Interviewer: The target is a Flavobacteriaceae protein of the SdpI/YhfL family, with this sequence: MEPYIYILTTNGVLFLISIIFWKFPPKKINGLYGYRTPKAMQNEDIWHFANSTFNVAFLKYSGISLLAALVLTSISVEQLTWQPMVFVALAILVSLIKTERAINENFDDEGKRIK

The starting minibinder is: DIRIFFQILFIVLIHVVKIALYIILRRKEERKERRRRRERGEDHGGDDDDDDDERRIKYLYEIISILQQFEDIMIIVVKLQQRIQFIFERIIKA

Backbone model:
Amino acid sequence: MEPYIYILTTNGVLFLISIIFWKFPPKKINGLYGYRTPKAMQNEDIWHFANSTFNVAFLKYSGISLLAALVLTSISVEQLTWQPMVFVALAILVSLIKTERAINENFDDEGKRIK
Amino acid sequence: DIRIFFQILFIVLIHVVKIALYIILRRKEERKERRRRRERGEDHGGDDDDDDDERRIKYLYEIISILQQFEDIMIIVVKLQQRIQFIFERIIKA
């Protein structure tokens, strides 16, 4: 009972945040909300690509993180301590890395699309 | 609580890595500045070392920005988790 509450308030919150990011993407370049690397902030084309790519990846990996944490909790004899935060960290990191790679594959250093 | 300890530990570790990369960035910018001062007395247009330095500095800014975003999301998760758990405990006691 209590172990599932921790997973839901940890990895479940991450997944909820990812849904909010996916439903409410930033429309304009800004320094407060969105995928805010210097390259993504060069022009609106990169900004929209980066945020769309990140929000989809973040939703996916946050969902995987929640499912993995629930499964691990269901088979564990002991209450998990550090593992849920590792799943949170991995979901965020993988999403950021995949987004940065996608940006670099689709846009050059000057912000023009590579075709 | 050991779970809160790990939450804070992860945030502190991310912050420490971010600061370490920022220190490396500052050292690279200082080295570029020293090289630029020396080269003021030598008038030639080919600066392959400056191009490499500028590329590495730009790359470091990208990495630090990614770490900042990672830290921001981690902090949001931890803060919300702690607030939701506090509210949940009040409901149970009622």

Designer: Everything said here about structures and binding comes from computed predictions, not measurements.

Interviewer: What happens when we mutate the binder's isoleucine 73 to arginine and methionine 74 to phenylalanine?

Designer: That variant is expected to be a weaker binder. Ile73 rests against the target's Phe58 and Ile92. Arginine leaves Phe58 and hydrogen-bonds to the backbone of target Gly34, but brings its charge near target Arg36, which may repel it. Phe74 keeps methionine's contacts and adds target Val88.

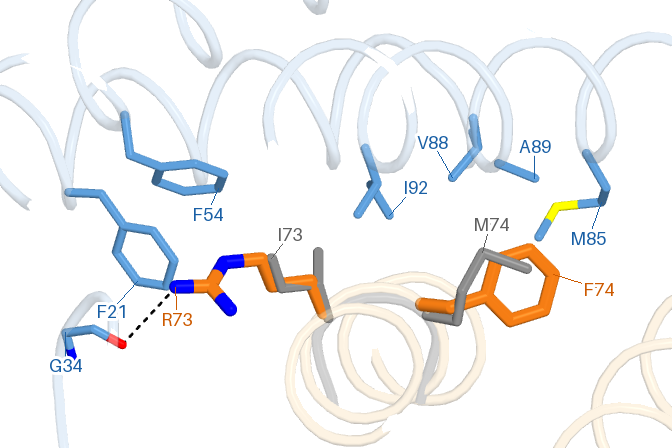
Isoleucine 73 to arginine and methionine 74 to phenylalanine near target Phe21, Gly34, Met85 and Ile92, with old side chains gray, new ones orange and target residues blue. Throughout, dashed lines are the polar contacts of just the one model drawn; a bond that most other predictions lack is treated as absent in the text.

Interviewer: What about isoleucine 66 to methionine with aspartate 72 to glutamate?

Designer: This is expected to be a stronger binder, and it becomes the parent, the best design so far, on which further mutations are made. Met66 keeps the target's Leu96 and Glu100 and also reaches Ile97, while Glu72 preserves the salt bridge to target Arg36. Longer side chains may fit both sites better, though either could be responsible.

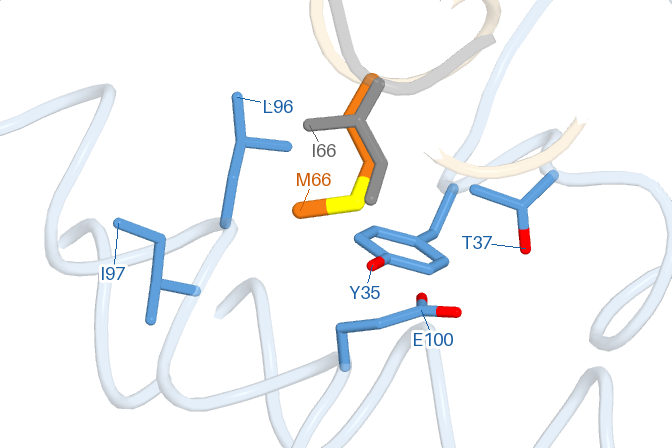
Isoleucine 66 to methionine, beside target Leu96, Ile97 and Glu100.

Interviewer: And glutamate 72 to glycine with valine 78 to alanine?

Designer: A much weaker binder is expected. Glycine gives up the salt bridge to target Arg36, and alanine loses valine's faint contact with target Met85. The salt bridge seems the greater loss, and glycine may also loosen the binder's second helix.

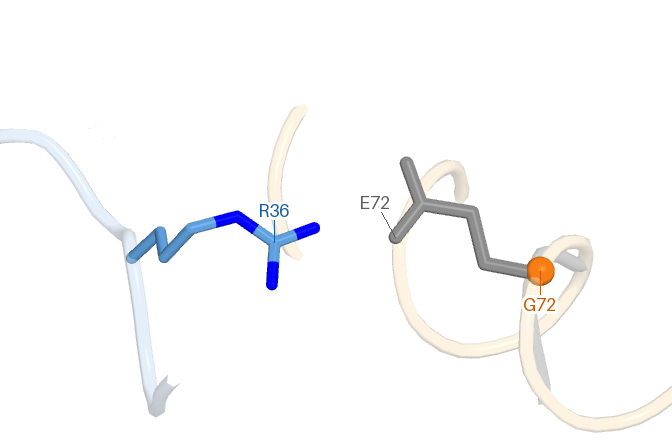
Glutamate 72 to glycine, beside target Arg36.

Interviewer: How do glutamate 62 to lysine and glutamine 69 to tryptophan fare?

Designer: Predicted binding is about the same, so the parent stays. Lys62 turns a like-charge encounter with target Glu100 into a salt bridge, but drops the hydrogen bonds to target Thr37 and Lys39. Trp69 trades a hydrogen bond to the target's Arg36 backbone for an aromatic patch including Phe21, Tyr35 and Phe54. Gains and losses may cancel.

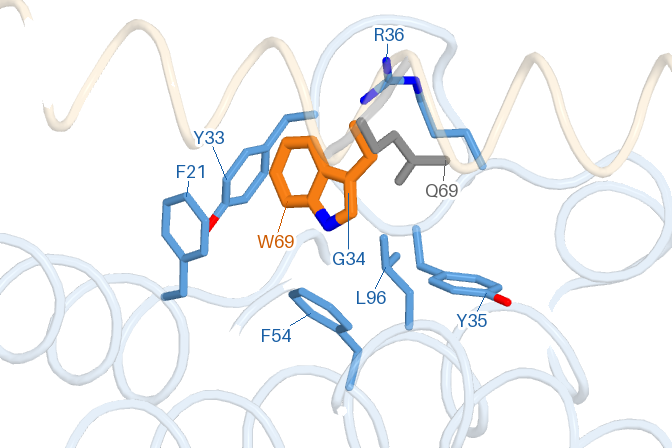
Glutamine 69 to tryptophan, among target Phe21, Tyr33, Tyr35, Arg36 and Phe54.

Interviewer: What of arginine 3 to leucine with glutamine 85 to methionine?

Designer: The variant is expected to bind far more weakly. Leu3, in the first helix, still touches the target's Tyr6 and Thr81 but cannot form arginine's salt bridge to Glu2. The hydrogen bond from binder Gln7 to target Tyr6 also disappears. The binder's Met85 gains contact with target Ile5 and Thr9, apparently without compensating.

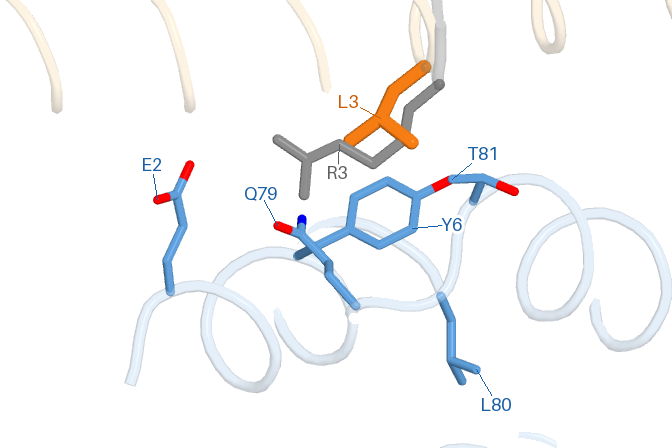
Arginine 3 to leucine, near target Glu2, Tyr6 and Thr81.

Interviewer: Suppose we take arginine 3 to glutamate and phenylalanine 88 to leucine?

Designer: That is expected to be a weaker binder. Glu3 hydrogen-bonds to the target's Gln79, but loses Glu2 and Thr81. Leu88 only grazes target Ile5, where phenylalanine sits firmly. Either loss could matter.

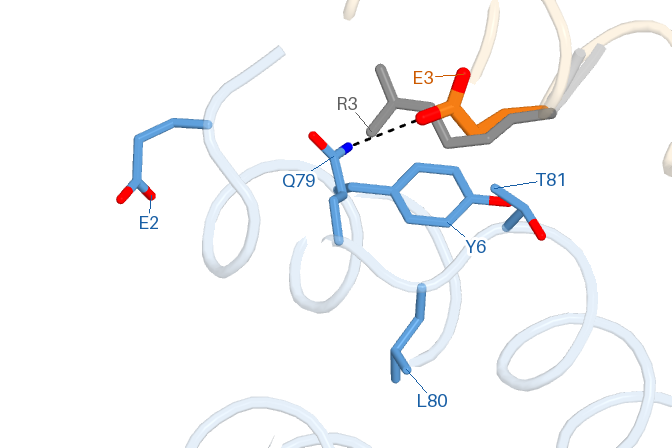
Arginine 3 to glutamate, near target Glu2, Tyr6, Gln79 and Thr81.

Interviewer: What comes of methionine 66 to histidine and valine 77 to leucine?

Designer: Expect a far weaker binder, one the prediction cannot place reliably, so there are no new contacts to read. In the parent, Met66 lies against the target's Leu96 and Ile97, and Val77 against Thr10 and Leu14. A polar ring may suit the first spot poorly, or leucine may crowd the second.

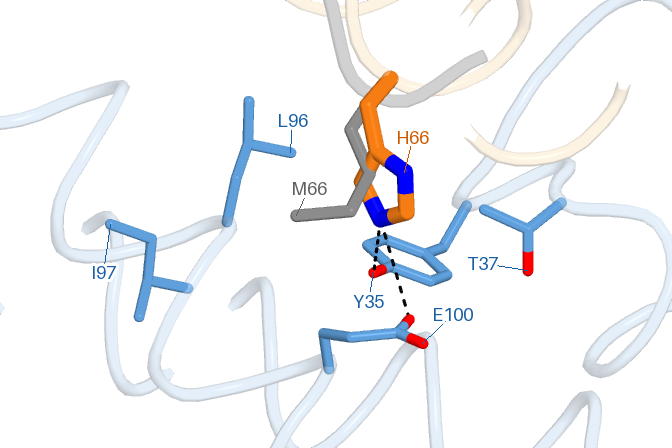
Methionine 66 to histidine, beside target Leu96, Ile97 and Glu100.

Interviewer: And isoleucine 73 to valine with glutamine 81 to alanine?

Designer: Predicted binding is much weaker. The shorter Val73 keeps the target's Ile92 but no longer reaches Phe58. Ala81 retains only target Thr10, losing glutamine's contact with Tyr6 and its hydrogen bond to Thr9. Trimming both probably leaves gaps along the second helix.

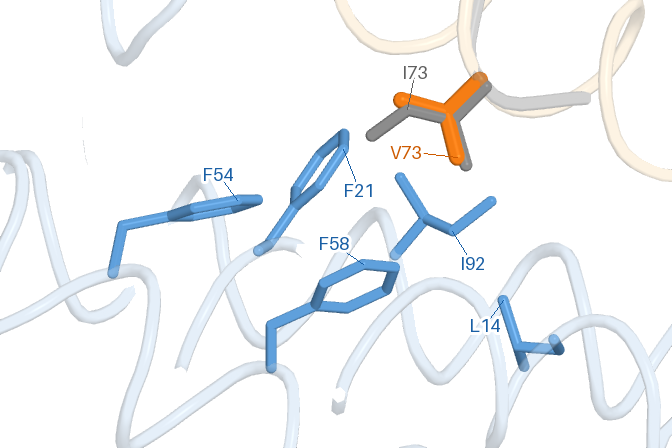
Isoleucine 73 to valine, near target Phe58 and Ile92.

Interviewer: How about phenylalanine 70 to valine and leucine 80 to valine?

Designer: A weaker binder is expected here. Phe70 spans the target's Ala89, Ile92 and Leu93, whereas valine reaches only Ile92. Val80 keeps leucine's contact with target Val13, so reduced hydrophobic coverage at position 70 is the likelier cause.

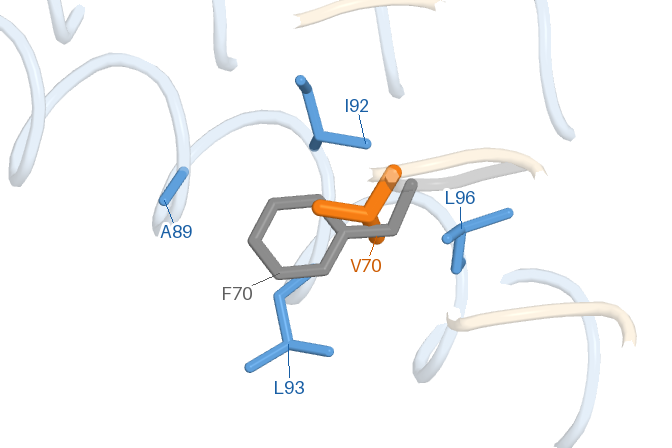
Phenylalanine 70 to valine, facing target Ala89, Ile92 and Leu93.

Interviewer: What if we change lysine 58 to arginine and phenylalanine 70 to leucine?

Designer: The variant is expected to bind about as well as the parent, which we keep. Leu70 loses the target's Leu93 but, unlike valine, holds Ala89 as well as Ile92. Arg58 forms a salt bridge with target Asp109, which lysine only brushes. Leucine may be large enough, or the bridge may offset a loss.

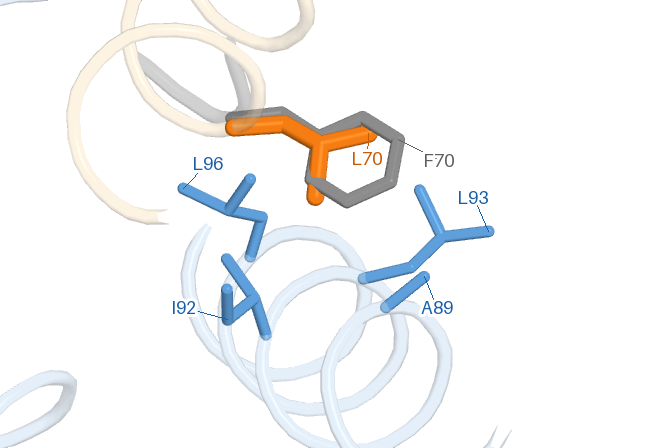
Phenylalanine 70 to leucine, facing target Ala89, Ile92 and Leu93.

Interviewer: Where do phenylalanine 10 to tryptophan and glutamate 72 to tyrosine lead?

Designer: To a far weaker predicted binder. Trp10 meets the same target residues as before, Met85 and Val86. Tyr72 touches target Arg36 and hydrogen-bonds to the Leu32 backbone, but forms no salt bridge. Together with the glycine variant, this suggests position 72 needs its negative charge, although tryptophan's bulk could contribute.

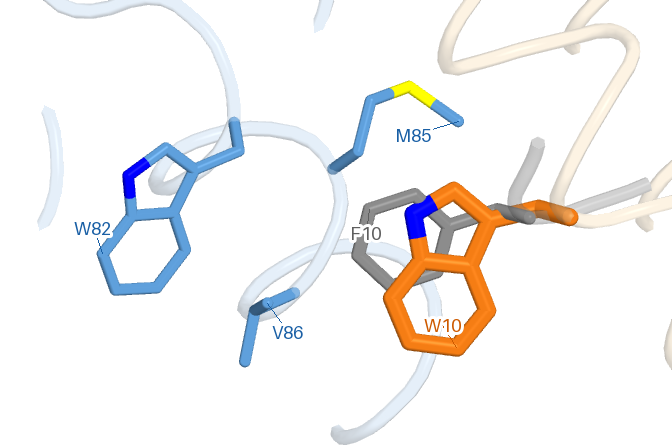
Phenylalanine 10 to tryptophan, near target Trp82, Met85 and Val86.

Interviewer: What about arginine 3 to lysine with glutamine 69 to methionine?

Designer: This one is expected to be weaker. Lys3 keeps the charge, yet hydrogen-bonds to the target's Gln79 and loses Glu2 and Thr81, so charge alone may not replace arginine. Met69 gains target Tyr35 and Leu96, but both position 69 and binder Ser65 lose their hydrogen bonds to the Arg36 backbone.

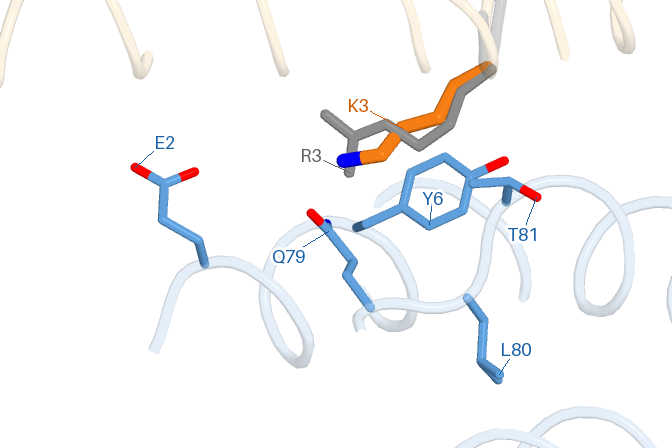
Arginine 3 to lysine, near target Glu2, Tyr6, Gln79 and Thr81.

Interviewer: And tyrosine 61 to glycine with isoleucine 73 to alanine?

Designer: The prediction is a weaker binder. Position 61 only skims target Pro38 either way, though glycine may destabilize the helix. Ala73 loses target Phe58, as arginine and valine do, which suggests that contact is worth keeping.

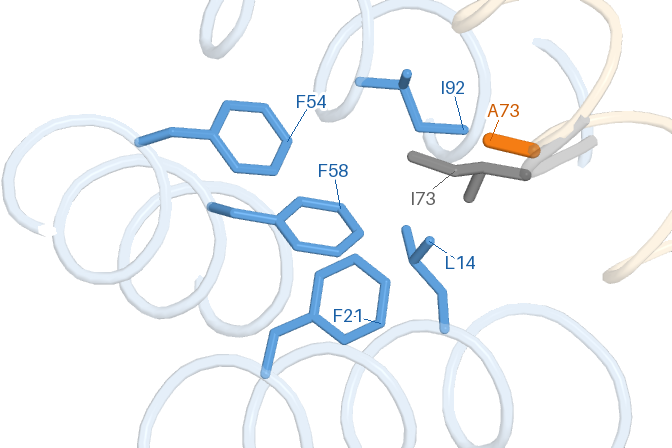
Isoleucine 73 to alanine, near target Phe58 and Ile92.

Interviewer: How does the binder respond to phenylalanine 6 to tyrosine and serine 65 to aspartate?

Designer: It is expected to bind more weakly. The binder's Tyr6 keeps the target's Thr81 and Trp82. Asp65 touches target Pro38 but gives up serine's hydrogen bond to the Arg36 backbone, and binder Glu62 loses its bonds to target Thr37 and Lys39. The disturbed grip on this stretch is the likelier explanation.

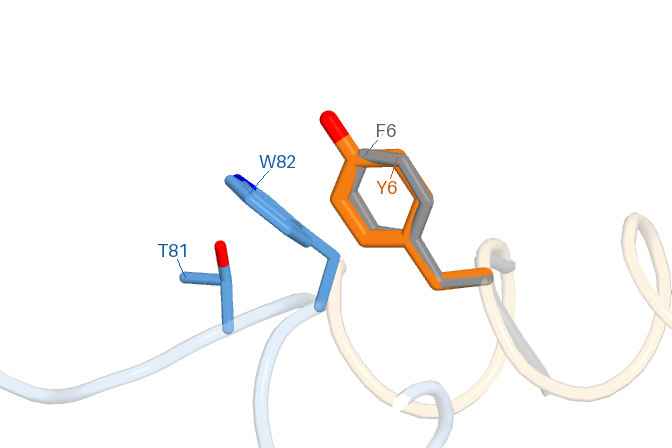
Phenylalanine 6 to tyrosine, beside target Thr81 and Trp82.

Interviewer: What do aspartate 1 to serine and tyrosine 61 to glutamine do?

Designer: They give what is expected to be a stronger binder, and the new parent. The mutated residues' own contacts do not explain it: position 1 has no lasting contact, and position 61 still only skims target Pro38. The effect may be indirect, since binder Arg3 now hydrogen-bonds to the target's Leu80 backbone, and binder Glu62 sits closer against target Thr37 and Glu100.

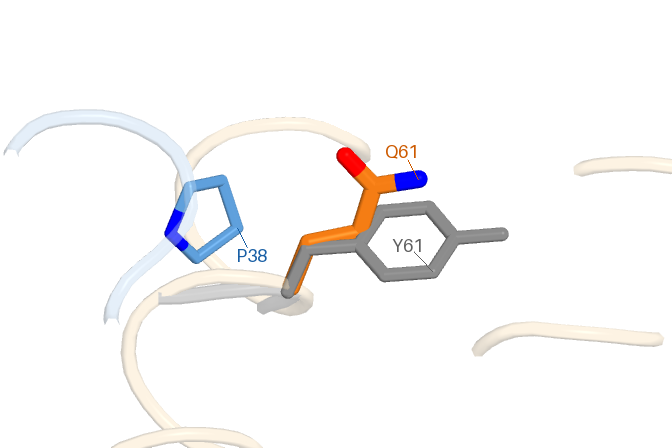
Tyrosine 61 to glutamine, beside target Pro38.

Interviewer: From that parent, what about arginine 3 to glutamate and glutamate 62 to threonine?

Designer: A much weaker binder is predicted. Glu3 loses the target's Thr81 and the Leu80 backbone bond, turning to Gln79 instead. Thr62 still touches target Thr37 and Glu100 but loses the hydrogen bonds to Thr37 and Lys39. This variant alone cannot separate the two effects.

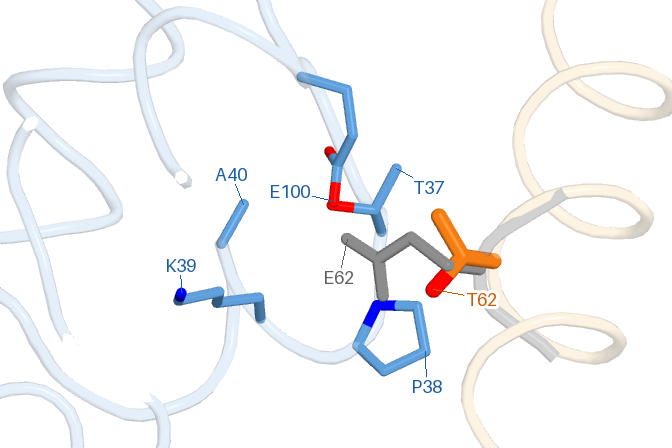
Glutamate 62 to threonine, near target Thr37, Lys39 and Glu100.

Interviewer: And glutamate 62 to threonine paired with lysine 79 to threonine?

Designer: Expected binding is essentially unchanged, and the parent stays. Thr62 sheds the same hydrogen bonds, perhaps offset by removing a negative charge near target Glu100. Binder position 79 has no stable contact before or after. That points to the loss of Arg3 as the main problem in the previous variant.

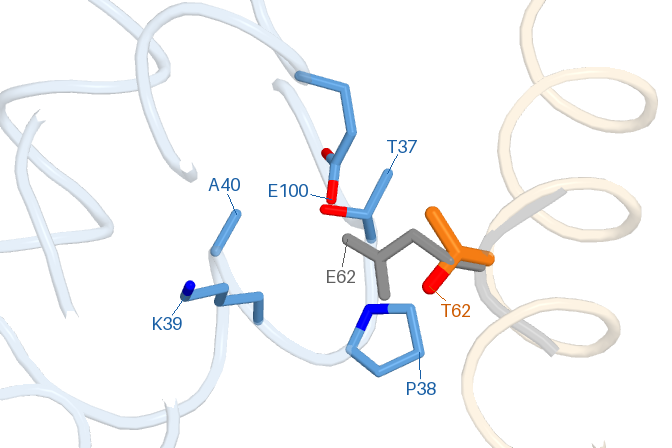
Glutamate 62 to threonine, beside target Thr37, Pro38, Lys39 and Glu100.

Interviewer: What happens with arginine 3 to leucine and phenylalanine 6 to histidine?

Designer: That variant is expected to be a far weaker binder. Leu3 cannot make arginine's hydrogen bond to the target's Leu80 backbone. His6 keeps target Trp82 but loses Thr81, as does binder Ile2. The first helix probably sits less securely.

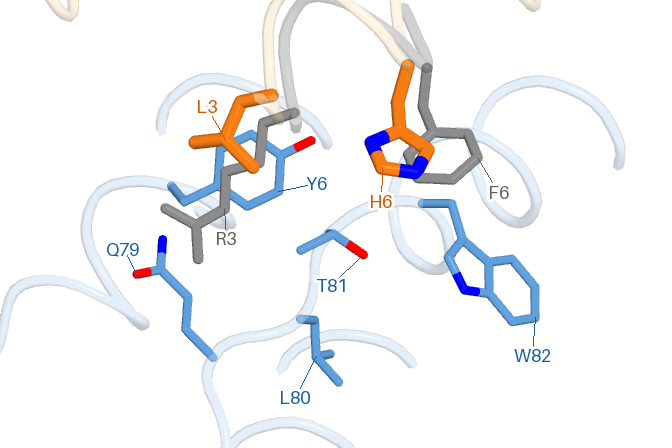
Arginine 3 to leucine and phenylalanine 6 to histidine, near target Tyr6, Leu80, Thr81 and Trp82.

Interviewer: Which design comes out best overall?

Designer: The one carrying aspartate 1 to serine, tyrosine 61 to glutamine, isoleucine 66 to methionine and aspartate 72 to glutamate. It is expected to be a stronger binder than the start, with a confidently modelled interface.

Its sequence is: SIRIFFQILFIVLIHVVKIALYIILRRKEERKERRRRRERGEDHGGDDDDDDDERRIKYLQEIISMLQQFEEIMIIVVKLQQRIQFIFERIIKA

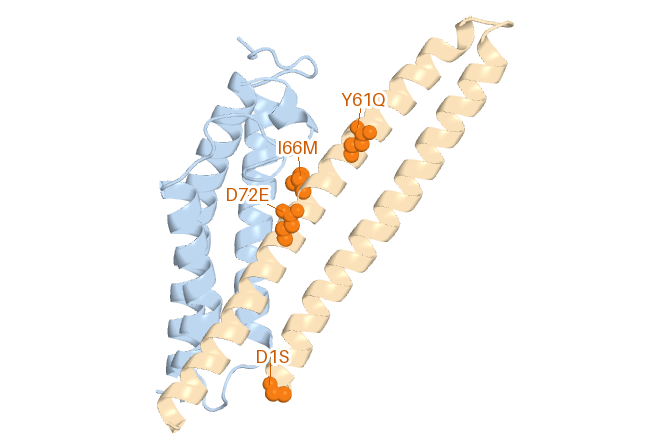
The whole final complex, with the target pale blue, the binder pale orange and side chains that differ from the start as orange spheres.

Interviewer: So what does this target want from a binder?

Designer: The predictions favor a hydrophobic face on the second helix: methionine at 66 against the target's Leu96 and Ile97, phenylalanine or perhaps leucine at 70 over Ala89 and Ile92, and isoleucine at 73 reaching Phe58. Among polar residues, they favor an acid at 72 for target Arg36, serine at 65 for that residue's backbone, and glutamine at 81 for target Thr9. On the first helix, they favor arginine at 3 and phenylalanines at 6 and 10, along the target's Thr81 to Val86. Binder position 62 appears more tolerant.

They disfavor replacing Arg3, removing the charge at 72, shrinking 70 to valine, and putting small or positively charged residues at 73. Since the mutations come in pairs, each of these preferences remains an inference.